The starting design is a 122-residue nanobody that sits against a DUF427 domain-containing protein using all three CDRs and part of its framework.

Target: MKEFEAMTDRPIKRPGPDHPITIEPNPARILVTVAGRVVADTRAALTLREASYPPVQYIPRKDVDMSLLERTDQSTYCPYKGDCAYYSLPLGGDCCVNAVWTYEAPFAPVAAIENHLAFYPDRVEVAEEKAVR

Starting nanobody: QVQLVETGGGLVQPGGSLRLSCTASGFTLSDYYTYWVRQAPGKGLEWLSGILGKRGTISYARSVKGRFTISRDNAKNTLYLQMNSLQPDDTAVYFCVKMTSIHPDEDFEEYWGQGTQVTVSS

Computed backbone of the complex, before any changes:
């Protein structure tokens, strides 16, 4: 039901005062590990802030070891960002099914997150290390 | 009927401390993404800190990291925010929020408490 309603009536909304979205460079090191293996290591993440929601770190695809990821057929839709695709991390087992998401064709207001991946921080280990010192 | 009730706000001097509590009913805190957000006078909403999922993964906004500590007491179904080294720009209404999904782009709902006022002034 939800999937059909979302795809049948696919509203497109623009960020604004009632639903702000900002995207800013994050100079901190972001390290993602699963089962002792480094999946991503970057100092070029983008922090996406949306409304009152927790910030999300979007990691450049080039800084992710894509050989550890398996694209799935899971799909969701965001009226502000577009169609969302998912990856699993097989090394992490069942808890890491669909633990990675990405917007392959994000809407113009959030185009900066194209070619970036985000990770569920309660399913994989995501560490943020300060960029200084 | 999901409810979140914040308590513990008040007037405090600069450099002081307060502990906020958020008591949840109608759901189990550890099953969901729960967090603190604030709204200062004339400003937008600012996410502060949250506890993610059953693993209890904690994160902080840079503006409060090192000064604020989030914690959760699952037996009391209560979320806490210990606020230290408070400054006048921490003056705001503080809200406890529950989201049904960890990923905000999924089909999710959010539930808000009524808020508690924190005022940092001499």
């Amino acid at each position: 039901m939800k999937e059909f309603e979302a795809m049948t009536d696919r509203p497109i909304k623009r960020p604004g005062p009632d639903h702000p979205i900002t995207i800013e460079p994050n100079p901190a090191r972001i390290l993602v590990t699963v089962a002792g293996r480094v999946v991503a290591d970057t100092r070029a993440a983008l922090t996406l802030r949306e409304a009152s929601y927790p910030p999300v770190q979007y990691i450049p695809r080039k800084d992710v070891d894509m050989s550890l990821l398996e694209r799935t057929d899971q799909s969701t839709y965001c009226p502000y960002k577009g169609d969302c695709a998912y990856y699993s991390l097989p090394l992490g087992g069942d808890c890491c099914v669909n633990a990675v998401w990405t917007y392959e064709a994000p809407f113009a207001p959030v185009a900066a997150i194209e070619n970036h991946l985000a990770f569920y921080p309660d399913r994989v280990e995501v560490a943020e290390e300060k960029a200084v010192r | 009927q999901v409810q979140l009730v914040e308590t513990g706000g008040g007037l405090v001097q600069p450099g002081g401390s307060l502990r906020l509590s958020c008591t949840a009913s109608g759901f189990t805190l550890s099953d969901y993404y729960t967090y603190w957000v604030r709204q200062a006078p004339g400003k937008g909403l600012e996410w502060l800190s949250g506890i993610l999922g059953k693993r209890g993964t904690i994160s902080y906004a840079r503006s409060v990291k090192g000064r604020f500590t989030i914690s959760r007491d699952n037996a009391k179904n209560t979320l806490y925010l210990q606020m230290n080294s408070l400054q006048p720009d921490d003056t705001a209404v503080y809200f406890c929020v529950k989201m049904t999904s960890i990923h905000p782009d999924e089909d999710f709902e959010e539930y808000w408490g009524q808020g508690t006022q924190v005022t940092v002034s001499s």

Numbering is sequential along each chain, with no antibody scheme. The target loop from S52 to P55 lies against the binder's Y33, Y35, L45, W47, W112 and part of CDR3. CDR2 covers target P121 and D122, while the middle of CDR3 reaches an aromatic cluster of target Y86, W101, Y103 and Y120. Every structure and outcome here is a computational prediction, and none comes from an assay. Each trial makes one substitution in the reference, meaning the best design so far.

Trial 1, H103F in CDR3, is expected to hurt badly. The histidine rests against target Y86, W101 and Y120, but with phenylalanine the complex cannot be placed reliably. An aromatic ring alone is apparently insufficient here.

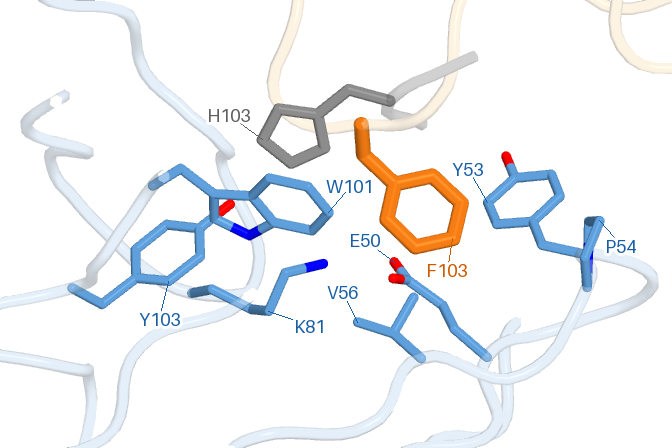
H103F near target Y53, W101 and Y103, with the old side chain gray, the new one orange and target residues blue. Here and below, any dashes link polar atoms that lie close in one sampled model; the discussion ignores those that don't recur across predictions.

Trial 2 is D107Q, also in CDR3, and makes no real difference. Neither side chain keeps a lasting contact with the target, which probably explains why the charge is dispensable.

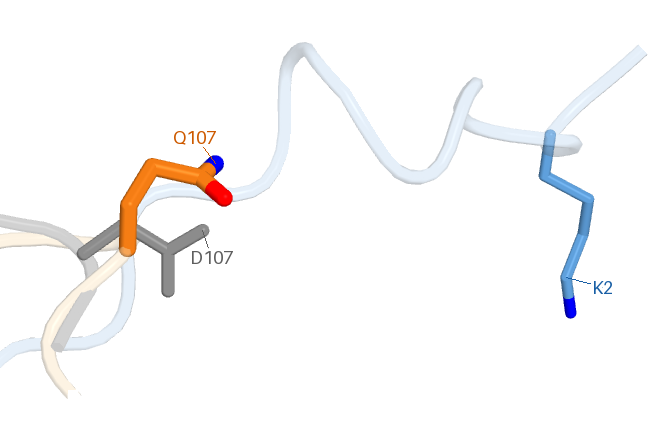
D107Q, shown with target K2.

In trial 3, I102P comes out level with the reference. This CDR3 isoleucine touches target Y120, and proline adds W101 and P121. Meanwhile, binder Y33 moves from target P54 to P121 and D122, and binder T57 stops packing against P121. The reshuffle brings no net benefit, so isoleucine stays.

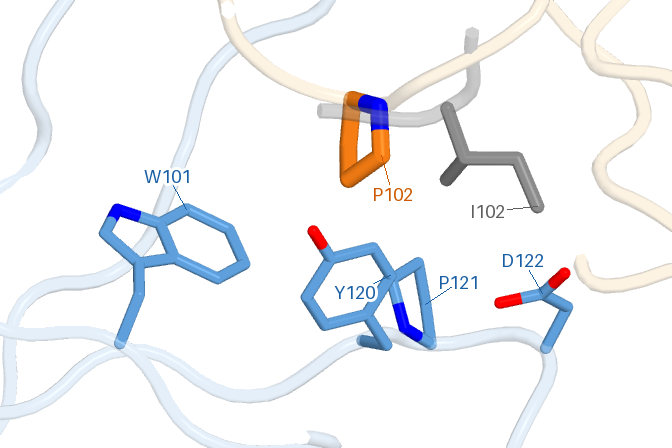
I102P beside target W101, Y120, P121 and D122.

Trial 4, H103N, is inferior by the score. Asparagine still meets target W101 and Y120 and forms hydrogen bonds to Y86 and Y120. However, the packing against Y86 goes, as does binder T57's hydrogen bond to the target P121 backbone. Taken with the phenylalanine result, this suggests the site prefers histidine's combination of a compact ring and polar atoms.

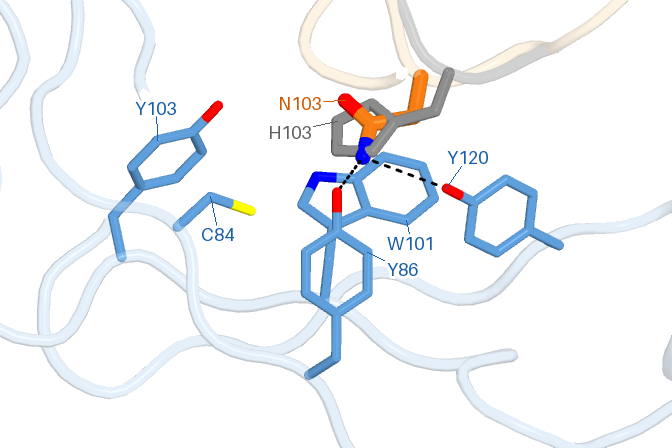
H103N among target C84, Y86, W101, Y103 and Y120.

Trial 5 puts L52Y into CDR2, and it is expected to help. Leucine contacts target P121 and D122, whereas tyrosine spans P54 and P121. Aromatic faces often pair well with proline rings, so bridging two target loops this way is a plausible source of the gain. Binder Y33 also leaves P54 to lie against target D122 and hydrogen-bond to it. L52Y joins the reference.

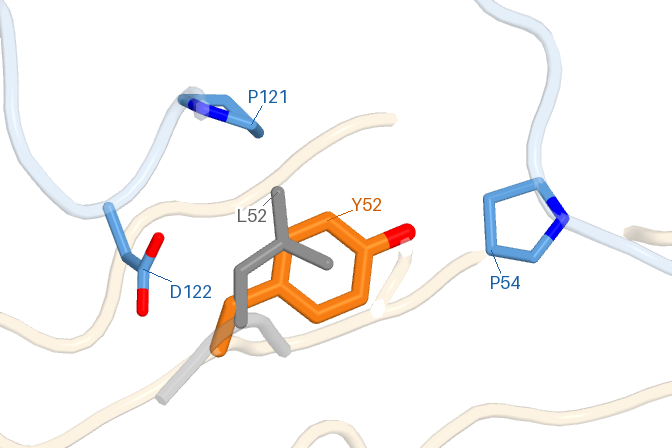
L52Y with target P54, P121 and D122.

Y33N in CDR1, trial 6, is expected to hurt. Asparagine still touches target D122 but lacks the tyrosine's hydrogen bond, probably because it is too short to position a donor there.

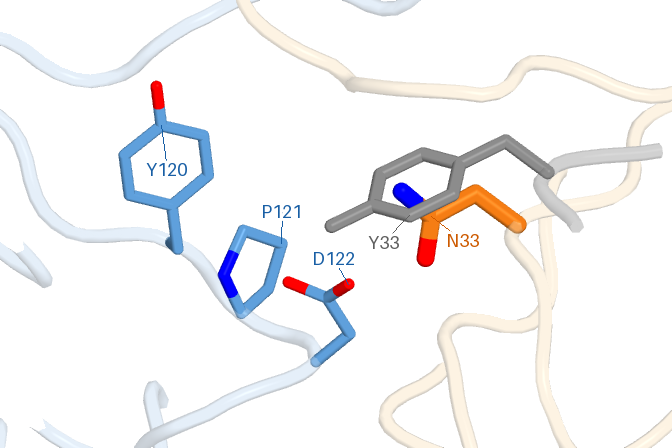
Y33N near target Y120, P121 and D122.

With S101D in CDR3, trial 7 is superior by the score. Serine only grazes target Y120, while aspartate lies against it and forms a hydrogen bond, a natural role for a carboxylate beside a tyrosine hydroxyl. Binder Y35 also gains a hydrogen bond to the backbone of target S52. The reference now carries L52Y and S101D.

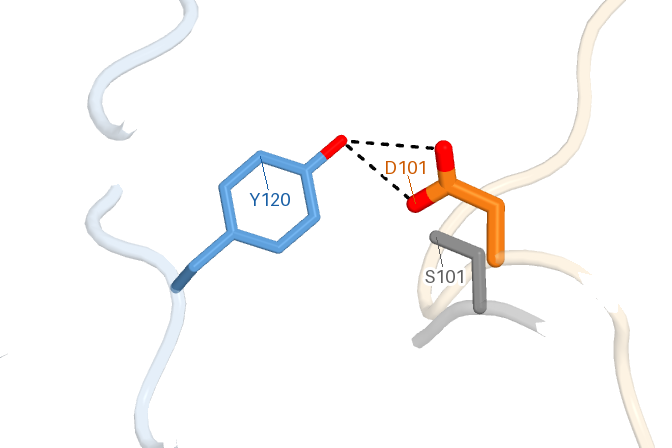
S101D next to target Y120.

Trial 8, G53S in CDR2, proves inferior by the score. Glycine hardly reaches target D122, and serine adds both packing and a hydrogen bond there, so the contacts do not explain the loss. The loop may need a backbone shape that glycine adopts more easily.

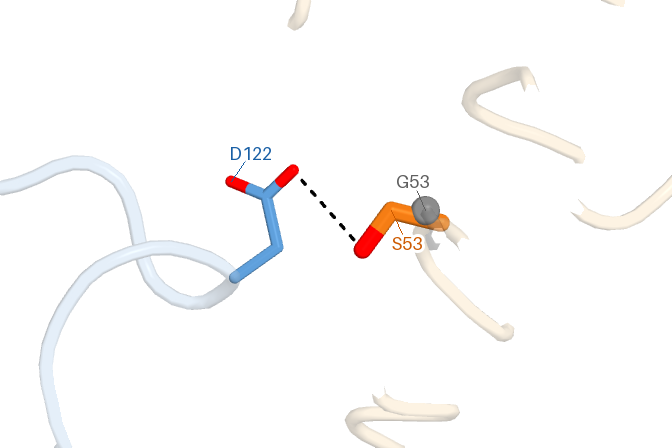
G53S alongside target D122.

Trial 9 makes Y35H in CDR1, which is expected neither to help nor to hurt. Tyrosine lies against target S52 and P54 and hydrogen-bonds to S52's side chain and backbone, whereas histidine only brushes the two residues. Those bonds seem to add little overall, though the reference keeps its tyrosine.

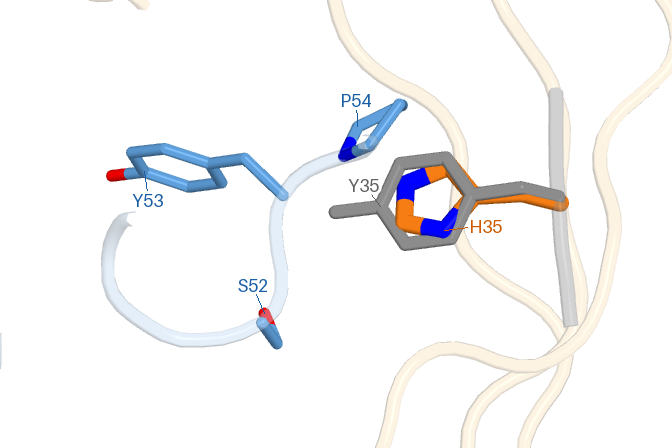
Y35H by target S52, Y53 and P54.

In trial 10, Y52R is far inferior by the score. The ring that bridges target P54 and P121 is gone, and no dependable binding arrangement emerges. A flexible, charged chain is presumably a poor partner for two prolines, even with the target's acidic D122 nearby.

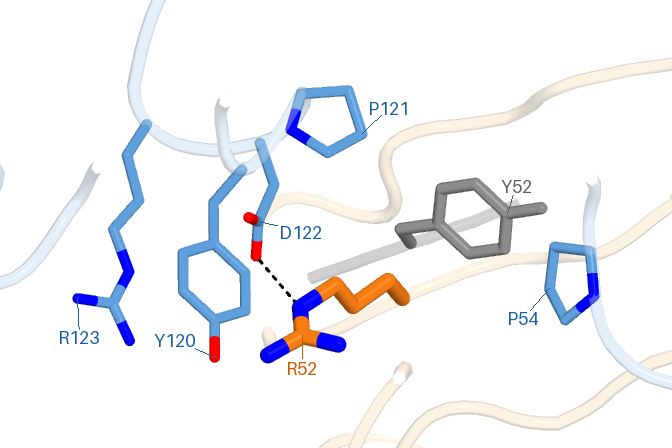
Y52R with target P54, P121, D122 and R123.

Trial 11, E110Y in CDR3, is expected to hurt. Glutamate makes only glancing contact with target S52 and Y53, and tyrosine settles against Y53. Nothing in that change accounts for the decline, a reminder that added contact need not be favorable.

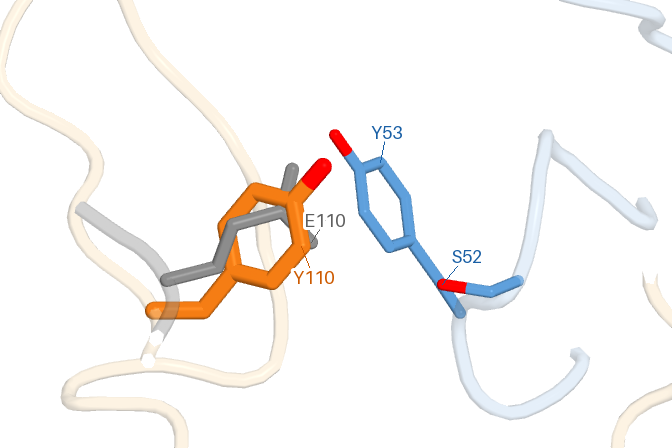
E110Y near target S52 and Y53.

M99F in CDR3 leaves trial 12 inferior by the score. Methionine touches target Y53 and P54, but phenylalanine touches only Y53. Binder Y35 loses its packing and backbone hydrogen bond with target S52, and binder Y52 shifts from target P54 to D122. The rigid ring may be crowding the loop away from its other partners.

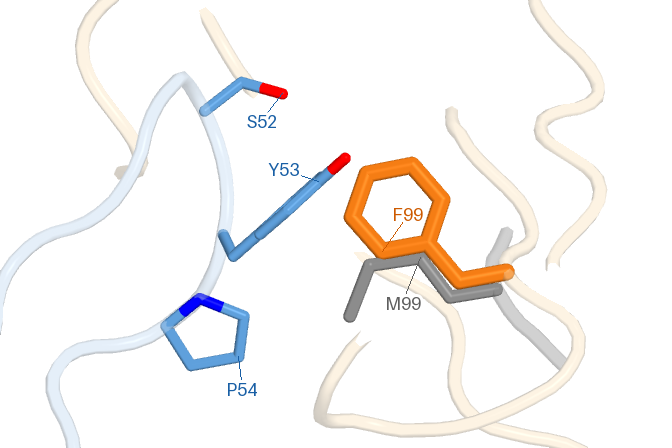
M99F beside target S52, Y53 and P54.

Trial 13, T57V in CDR2, is about even with the reference and is not kept. Valine stays against target D122 but gives up P121, including the backbone hydrogen bond, and binder Y35 again loses packing and its backbone bond with target S52. Neither hydrogen bond appears essential.

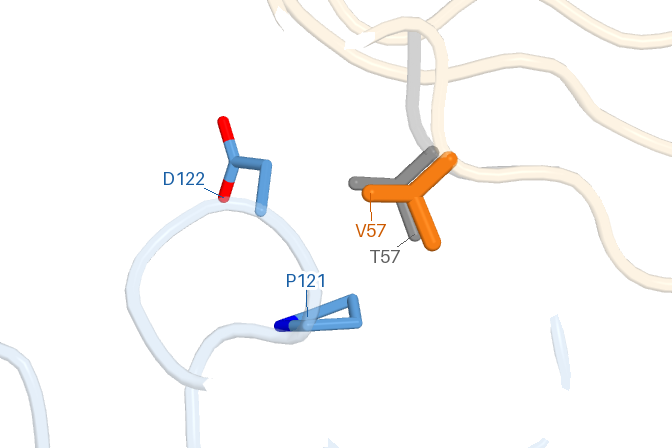
T57V with target P121 and D122.

Trial 14 repeats Y33N, now with S101D present, and it is expected to hurt severely. In this reference the tyrosine rests against target Y120 and D122 and hydrogen-bonds to D122, which asparagine scarcely reaches. Binder Y35 loosens from target S52, and binder R55 trades a salt bridge with target E125 for a hydrogen bond to the R123 backbone. New packing by binder Y52 and H103 does not compensate. The penalty may be larger than before because Y33 now does more.

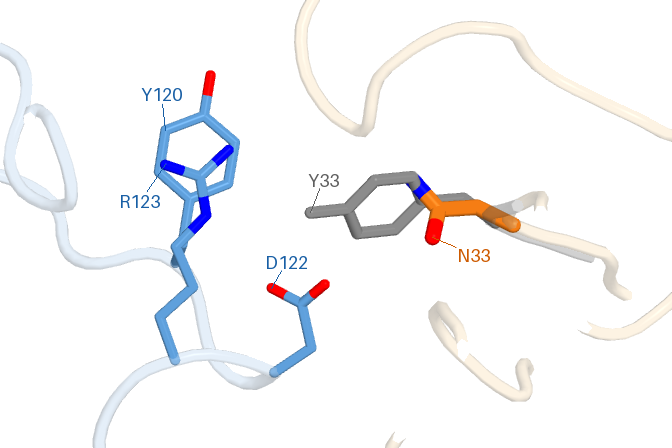
Y33N near target Y120, D122 and R123.

Trial 15, M99I, is superior by the score and is carried forward. Like phenylalanine, isoleucine keeps target Y53 and drops P54, so that lost contact cannot be what separates them. Here the neighbors keep their contacts, while binder H103 gains packing against target C84 and binder E110 against target Y53. A compact, branched side chain probably lets CDR3 seat better.

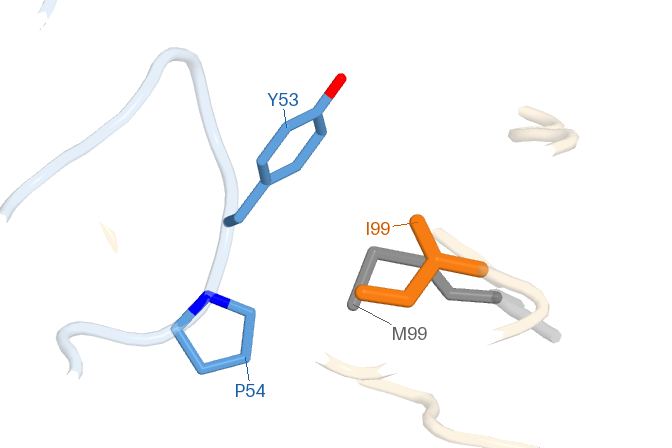
M99I against target Y53 and P54.

The best design overall combines L52Y, M99I and S101D. It is far superior to the start by the score, and its interface is predicted with confidence.

Final nanobody: QVQLVETGGGLVQPGGSLRLSCTASGFTLSDYYTYWVRQAPGKGLEWLSGIYGKRGTISYARSVKGRFTISRDNAKNTLYLQMNSLQPDDTAVYFCVKITDIHPDEDFEEYWGQGTQVTVSS

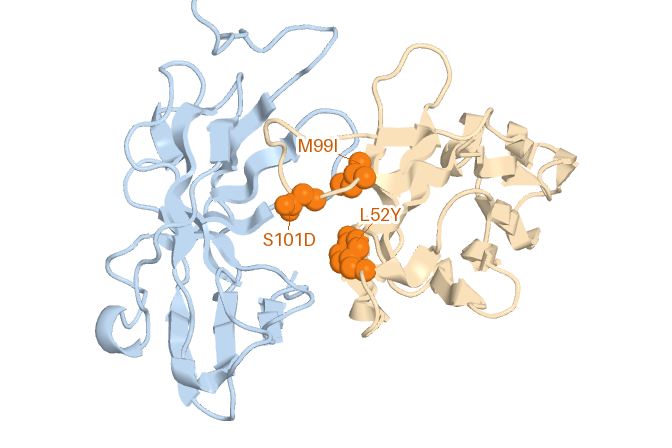
The final complex, with the target pale blue, the binder pale orange and the side chains that differ from the start as orange spheres.

For this target, the predictions favor a binder that holds the S52 to P55 loop and the Y120 to D122 loop together while reaching into the aromatic cluster. On the binder, that means tyrosine at 52 to span the two target prolines, tyrosine at 33 to reach target D122, and an acceptor such as aspartate at 101 for target Y120. Histidine is preferred at 103, a compact aliphatic residue at 99 and glycine at 53. Binder L45, W47, F108 and W112 line the first loop in both the starting and final models, although no trial tests them. Positions 35, 57, 102 and 107 each tolerate the one substitution tried.

The predictions argue against arginine at binder position 52, asparagine at 33, phenylalanine or asparagine at 103, serine at 53, and large rings at 99 or 110. They seem to reward side chains that fit without displacing their neighbors, and an extra contact or hydrogen bond alone is no guarantee of better predicted binding.